# A nanobody against the helix and strand of an HMA domain

A glutamine projects from a helix of the target, an HMA domain-containing protein from Methyloversatilis, with a pair of valines on one side and a glutamate on the other. Beside the helix runs an exposed strand. The binder is a nanobody that meets this surface with its CDR2 and CDR3 loops. All structures and outcomes here are computed by a model, not measured.

Target sequence: MNGPLPADVSGGTAETVVHSRIRIVGLNCPKCVVGLQATLEALPGVRQVAIHVEHGDVDVEHLQACDRERLFDAIEQAGYDAV

Starting nanobody: QVQLVESGGGSVQAGGSLRLSCAASGYTLSDANVGWFRQAPGKEREGVAALFPGLDLTYYADSVKGRFTVSLDNAKNTVYLQMNSLKPEDTALYYCAAYLEAYVYNRRESAFDYWGQGTQVTVSA

Computed backbone of the complex, before any changes:
Amino acid sequence: MNGPLPADVSGGTAETVVHSRIRIVGLNCPKCVVGLQATLEALPGVRQVAIHVEHGDVDVEHLQACDRERLFDAIEQAGYDAV
Amino acid sequence: QVQLVESGGGSVQAGGSLRLSCAASGYTLSDANVGWFRQAPGKEREGVAALFPGLDLTYYADSVKGRFTVSLDNAKNTVYLQMNSLKPEDTALYYCAAYLEAYVYNRRESAFDYWGQGTQVTVSA
Repeated sequence: MNGPLPADVSGGTAETVVHSRIRIVGLNCPKCVVGLQATLEALPGVRQVAIHVEHGDVDVEHLQACDRERLFDAIEQAGYDAV
Repeated sequence: QVQLVESGGGSVQAGGSLRLSCAASGYTLSDANVGWFRQAPGKEREGVAALFPGLDLTYYADSVKGRFTVSLDNAKNTVYLQMNSLKPEDTALYYCAAYLEAYVYNRRESAFDYWGQGTQVTVSA
């Protein structure tokens, strides 16, 4: 829902590894995954990106400090719609 | 059941070439994704190259682009890493690794479920 900014998280929660699955629209070529993967992995706190090409799902392993809004922003800046 | 066996490592002078092999049993590599990773002494293991046959993609680390080529021989169920113009910085233990989700693109080593034991490449100045 509404999460604090990563700087507001105390204790071990900013280092907590979470997994997010994000559906995207516009992923219709295999070469496009290379750019999307690079963009997401460049975000601080992103540990791993798995892109399921046939379904347009992006699974992201990330620190809680890198919240879902930052993932969405990066996907949209890469030229896709995150849903 | 999936087993990967690397071979082809050895010692070579800078500028030389080596071809590493990764022979698989228990699964057909054209249905899998295969990566080559390396670890030099005192450094973290890093991805070097990968082949994603179902997606028709290859990946190369910037440090090896233009010098290394990954390929698959379906008949032998073997992936090769051709390493040309070798540099002392390429000295490392080289691993092949695989995961079986053919249409999932992931380059991180933690995605790879099956690993060979590694083959040493040593490049002297």

Numbering runs sequentially along each chain, without an antibody scheme. Substitutions are always in the binder.

## CDR3 around the target's Gln37

With tyrosine 105 to phenylalanine and arginine 107 to tyrosine, computed binding goes up from the start. Phe105 keeps the old ring's contacts with the target's Val33, Val34 and Gln37 and its backbone hydrogen bond to Ile51, against which it now also packs. Tyr107 bonds to Gln37 through its backbone and reaches the target's Glu41, which Arg107 did not. Either substitution could be responsible, and both carry forward.

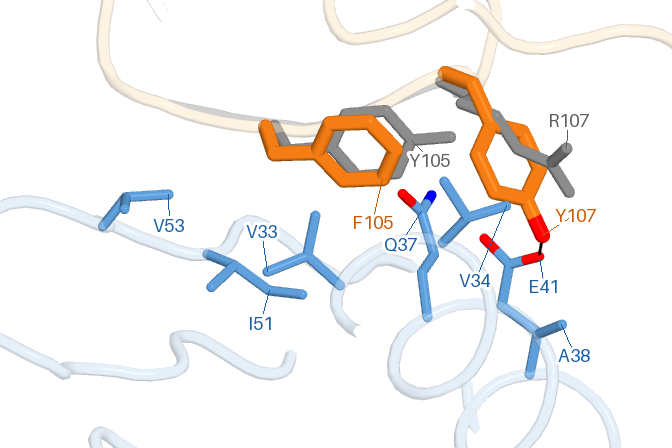
Tyrosine 105 to phenylalanine and arginine 107 to tyrosine near the target's Val33, Val34, Gln37 and Glu41, with old side chains gray, new ones orange and target residues blue. The close-ups each come from a single predicted structure, whose polar contacts are dashed; the text counts only contacts that most of the models share.

Aspartate 56 to glutamine with arginine 108 to isoleucine scores far below the best design so far. Neither residue at 56 touches the target steadily. Arg108, however, has been forming a salt bridge with the target's Glu41, while isoleucine only rests against Gln48. Losing that charge pair is a plausible cost.

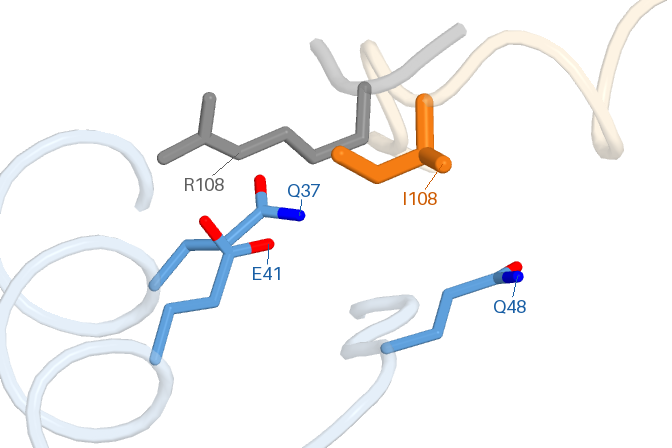
Arginine 108 to isoleucine beside the target's Gln37, Glu41 and Gln48.

Asparagine 106 to serine with tyrosine 107 to asparagine comes out far behind in the prediction. Serine retains the bond to the target's Val49 backbone but loses those to Gln37 and Gln48. Asn107 bonds to Gln37 but not Glu41. The shorter side chains seem to thin out the polar network.

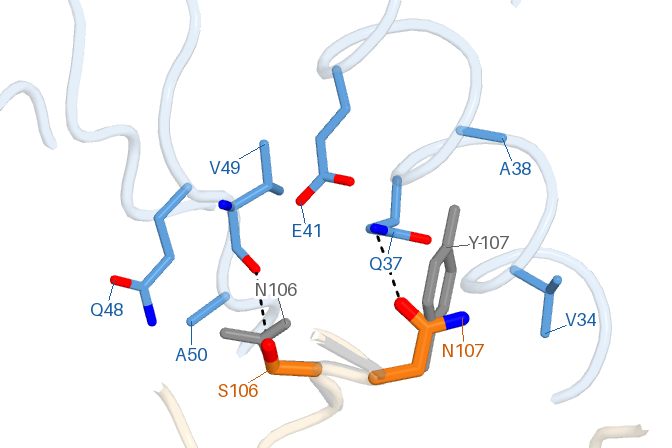
Asparagine 106 to serine and tyrosine 107 to asparagine among the target's Gln37, Glu41, Gln48 and Val49.

Tyrosine 107 to proline with arginine 108 to tyrosine scores above the best design so far. Proline only grazes the target, giving up Tyr107's bonds. Tyr108 replaces the salt bridge with hydrogen bonds to the target's Gln37, Glu41 and Val49 backbone, and lies against Glu41, Gln48 and Val49. One residue now links helix and strand, while proline may stiffen the loop behind it. Both are kept.

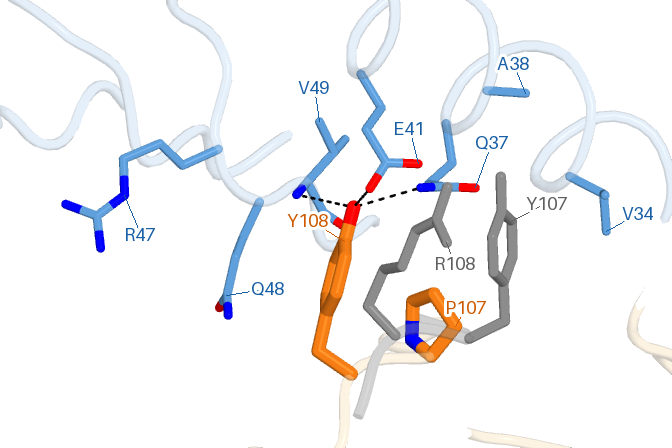
Tyrosine 107 to proline and arginine 108 to tyrosine near the target's Gln37, Glu41, Gln48 and Val49.

## CDR2 and the rim of the site

For leucine 57 to proline with tyrosine 59 to tryptophan, computed binding goes down. Leu57 touches the target's Lys31 and Val34, whereas proline holds only Val34 and also restricts the backbone. Tryptophan, like the tyrosine before it, merely brushes the helix, so its bulk seems to add little.

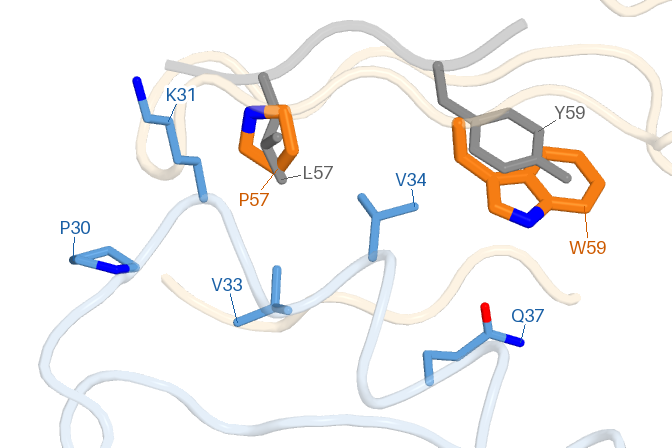
Leucine 57 to proline and tyrosine 59 to tryptophan by the target's Lys31, Val34 and Gln37.

Leucine 55 to alanine with serine 110 to glutamine falls far behind in the prediction. The model cannot place this variant with confidence, so its contacts are unknown. Leu55 sits against the target's Val53 and Ser110 hardly meets Gln48, making lost hydrophobic contact one possible cause.

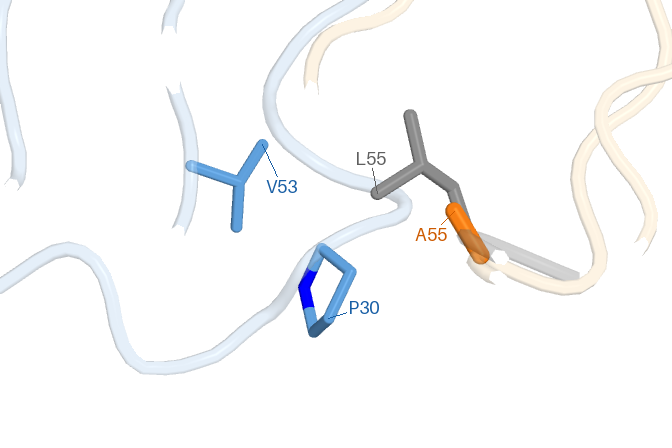
Leucine 55 to alanine near the target's Pro30 and Val53, with the variant laid onto the earlier design's pose.

Computed binding drops sharply with leucine 57 to glutamate and valine 104 to glutamine. Glu57 still touches the target's Lys31 and Val34, and Gln104 even adds a hydrogen bond to His52. The contacts do not explain the drop, though moving polar groups out of water can be costly, and Glu57 gains no salt bridge in return.

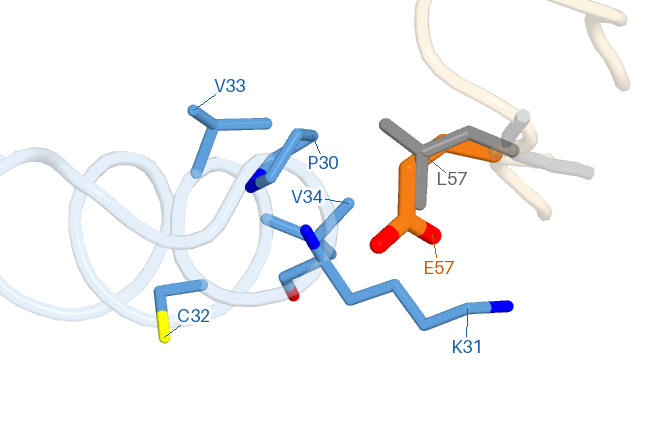
Leucine 57 to glutamate beside the target's Lys31 and Val34.

## The two ends of the CDR3 contact and the neighboring CDR2

Tyrosine 103 to valine with tyrosine 108 to lysine scores far below the best design so far. Val103 preserves the backbone bond to the target's Val53 and the contact with Glu54. Lys108 makes a salt bridge with Glu41 but loses Gln37, Gln48 and Val49, suggesting that one charge pair cannot replace the tyrosine's wider reach.

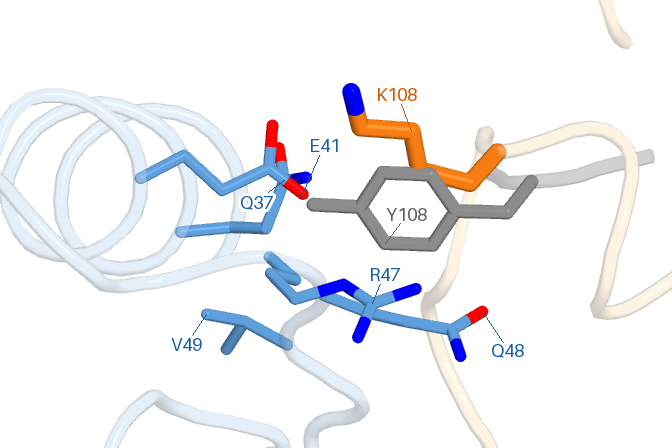
Tyrosine 108 to lysine near the target's Gln37, Glu41 and Val49.

Leucine 57 to valine with alanine 102 to proline comes out ahead in the prediction, and both carry forward. Valine touches the target's Lys31 and Val34 just as leucine does, and neither residue at 102 makes steady contact. The contacts leave the gain unexplained, although more rigid residues could help hold the loops in shape.

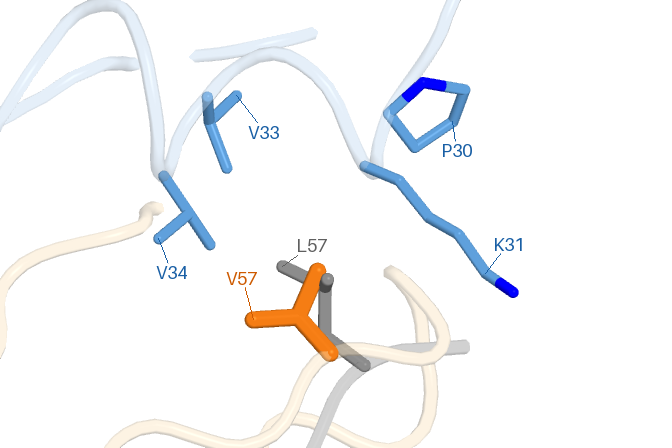
Leucine 57 to valine beside the target's Lys31 and Val34.

The variant with tyrosine 103 to phenylalanine and tyrosine 108 to asparagine scores below this new best design. Phe103 keeps the same contacts. Asn108 still bonds to the target's Glu41 and touches Gln48, but appears too short to hold Gln37 and Val49 as well.

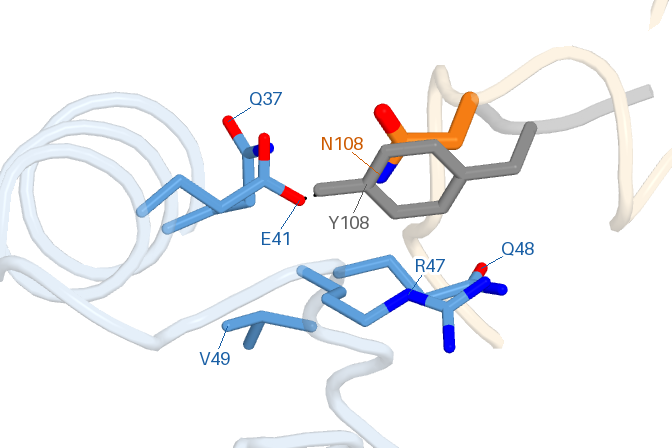
Tyrosine 108 to asparagine among the target's Gln37, Glu41, Gln48 and Val49.

With tyrosine 103 to leucine and tyrosine 108 to valine, computed binding goes down steeply. Position 103 again keeps its backbone bond, which needs no particular side chain. Val108 only skims the target and has no polar side-chain group. The binder's Asn106 and Ser110 pick up bonds to the target's Gln48, apparently without compensating.

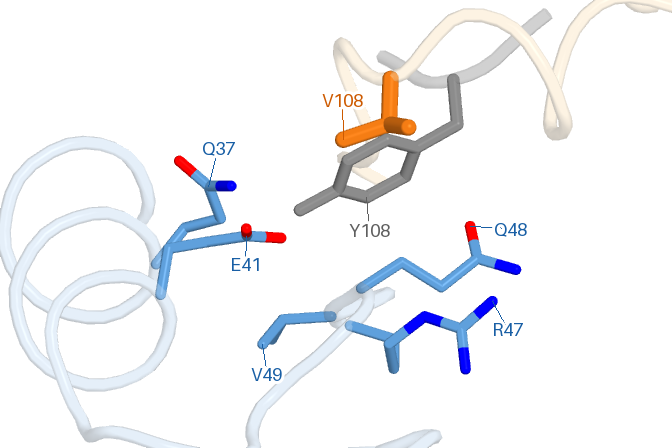
Tyrosine 108 to valine near the target's Gln37, Glu41 and Gln48.

## Between helix and strand

Phenylalanine 105 to tryptophan with tyrosine 108 to lysine lands far behind in the prediction, with no reliable placement of the binder. Tryptophan may crowd the space by the target's Val33 and Val34, but lysine also removes the tyrosine that spans helix and strand, so the effects cannot be separated.

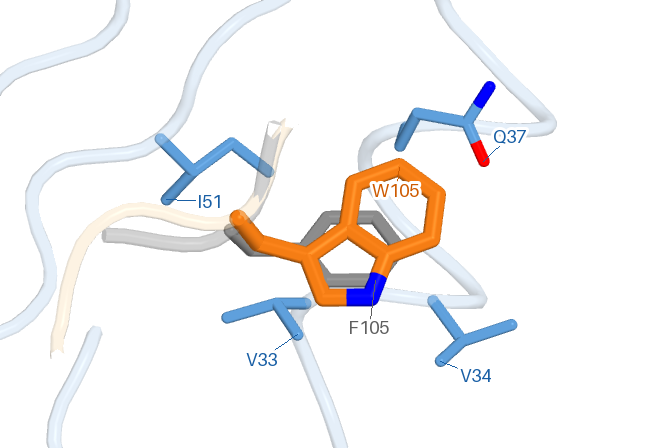
Phenylalanine 105 to tryptophan by the target's Val33, Val34, Gln37 and Ile51.

Tyrosine 59 to aspartate with asparagine 106 to glycine also scores far below the best design so far, again without a trustworthy pose. Tyr59 only grazes the target's Gln37 and Asn106 rests on Ala50. Such modest contacts explain little, though glycine might loosen CDR3.

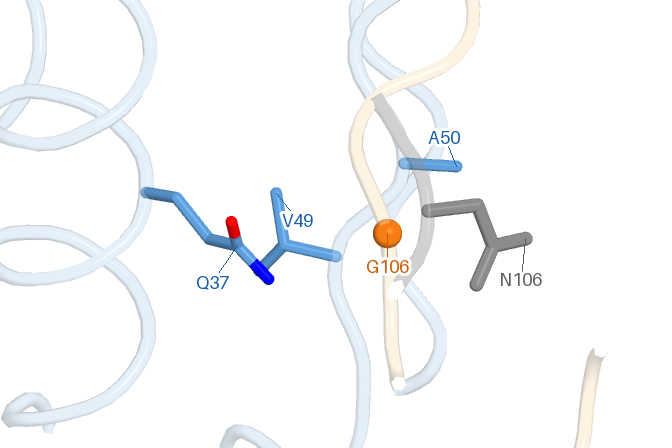
Asparagine 106 to glycine near the target's Gln37, Val49 and Ala50.

Phenylalanine 105 to tyrosine with tyrosine 108 to arginine restores two starting residues, and computed binding goes down. Tyr105 matches the phenylalanine's contacts, while Arg108 trades the tyrosine's network for a salt bridge with the target's Glu41. The binder's Asp56 also loses the salt bridge it has by now formed with the target's Lys31. Both losses may contribute.

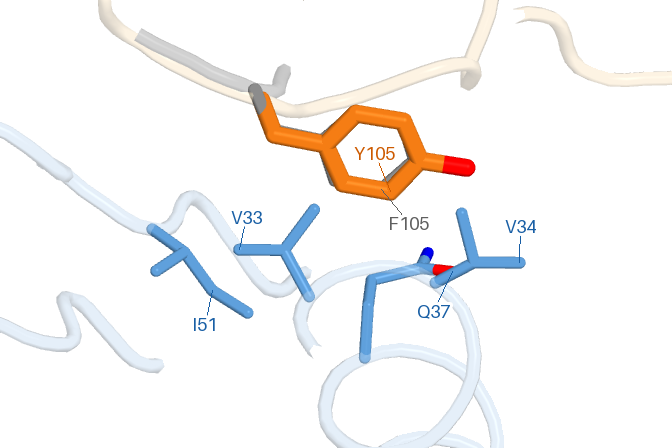
Phenylalanine 105 to tyrosine beside the target's Val33, Val34, Gln37 and Ile51.

Phenylalanine 105 to alanine with tyrosine 108 to threonine comes out far behind in the prediction. The model finds no convincing arrangement, plausibly because both rings that cover the target's helix are gone at once.

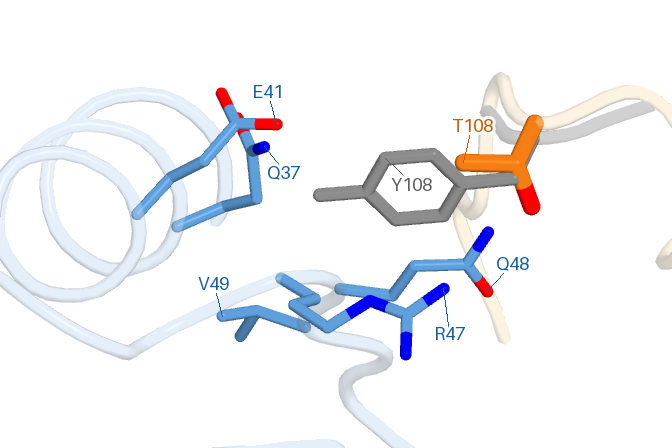
Tyrosine 108 to threonine near the target's Gln37, Glu41 and Val49, with the variant laid onto the earlier design's pose.

For leucine 55 to valine with tyrosine 108 to leucine, computed binding falls a long way. Val55 keeps the target's Val53 but loses Pro30. Leu108 lies against Glu41 and Gln48 without any of the tyrosine's hydrogen bonds, suggesting that hydrophobic bulk alone does not suit this polar patch.

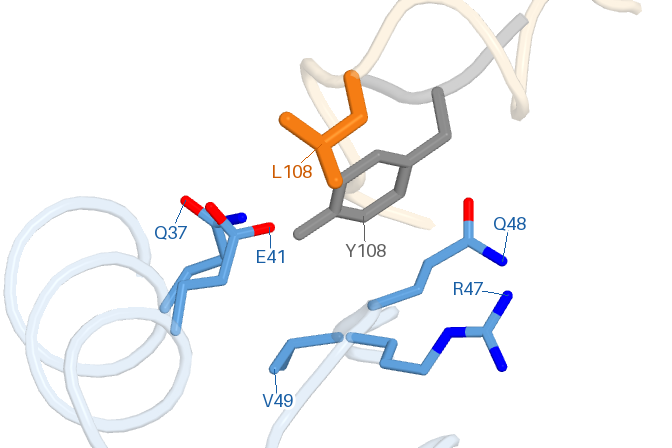
Tyrosine 108 to leucine among the target's Gln37, Glu41, Gln48 and Val49.

## The interface as a whole

The best design overall carries Val57, Pro102, Phe105, Pro107 and Tyr108. It scores far above the start, and its predicted interface is confident.

Final nanobody: QVQLVESGGGSVQAGGSLRLSCAASGYTLSDANVGWFRQAPGKEREGVAALFPGLDVTYYADSVKGRFTVSLDNAKNTVYLQMNSLKPEDTALYYCAAYLEPYVFNPYESAFDYWGQGTQVTVSA

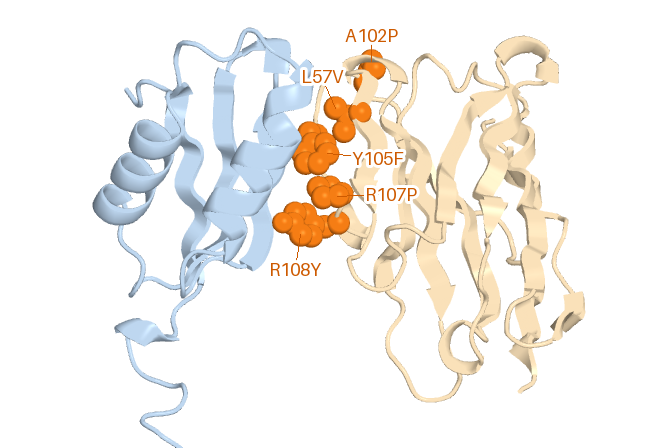
The final complex, with the target pale blue, the binder pale orange and side chains that differ from the start as orange spheres.

Because the substitutions come in pairs, preferences at single positions remain inferences. The predictions favor two aromatic anchors in CDR3: a phenylalanine at 105 over the target's Val33, Val34 and Gln37, and a tyrosine at 108 whose ring and hydroxyl can join Gln37, Glu41 and Val49. Backbone bonds from binder positions 103 and 105 to the target's Val53 and Ile51 align the loop, and the favored design keeps Tyr103, Val104 and Asn106 along this stretch, flanked by prolines at 102 and 107.

In CDR2, the predictions favor leucine at 55 against the target's Pro30 and Val53, and valine at 57 against Lys31 and Val34, with Asp56 pairing with Lys31. They disfavor variants that shrink 55 or 106, put proline or glutamate at 57, greatly change the size of 105, or exchange Tyr108 for a small, aliphatic or positively charged residue.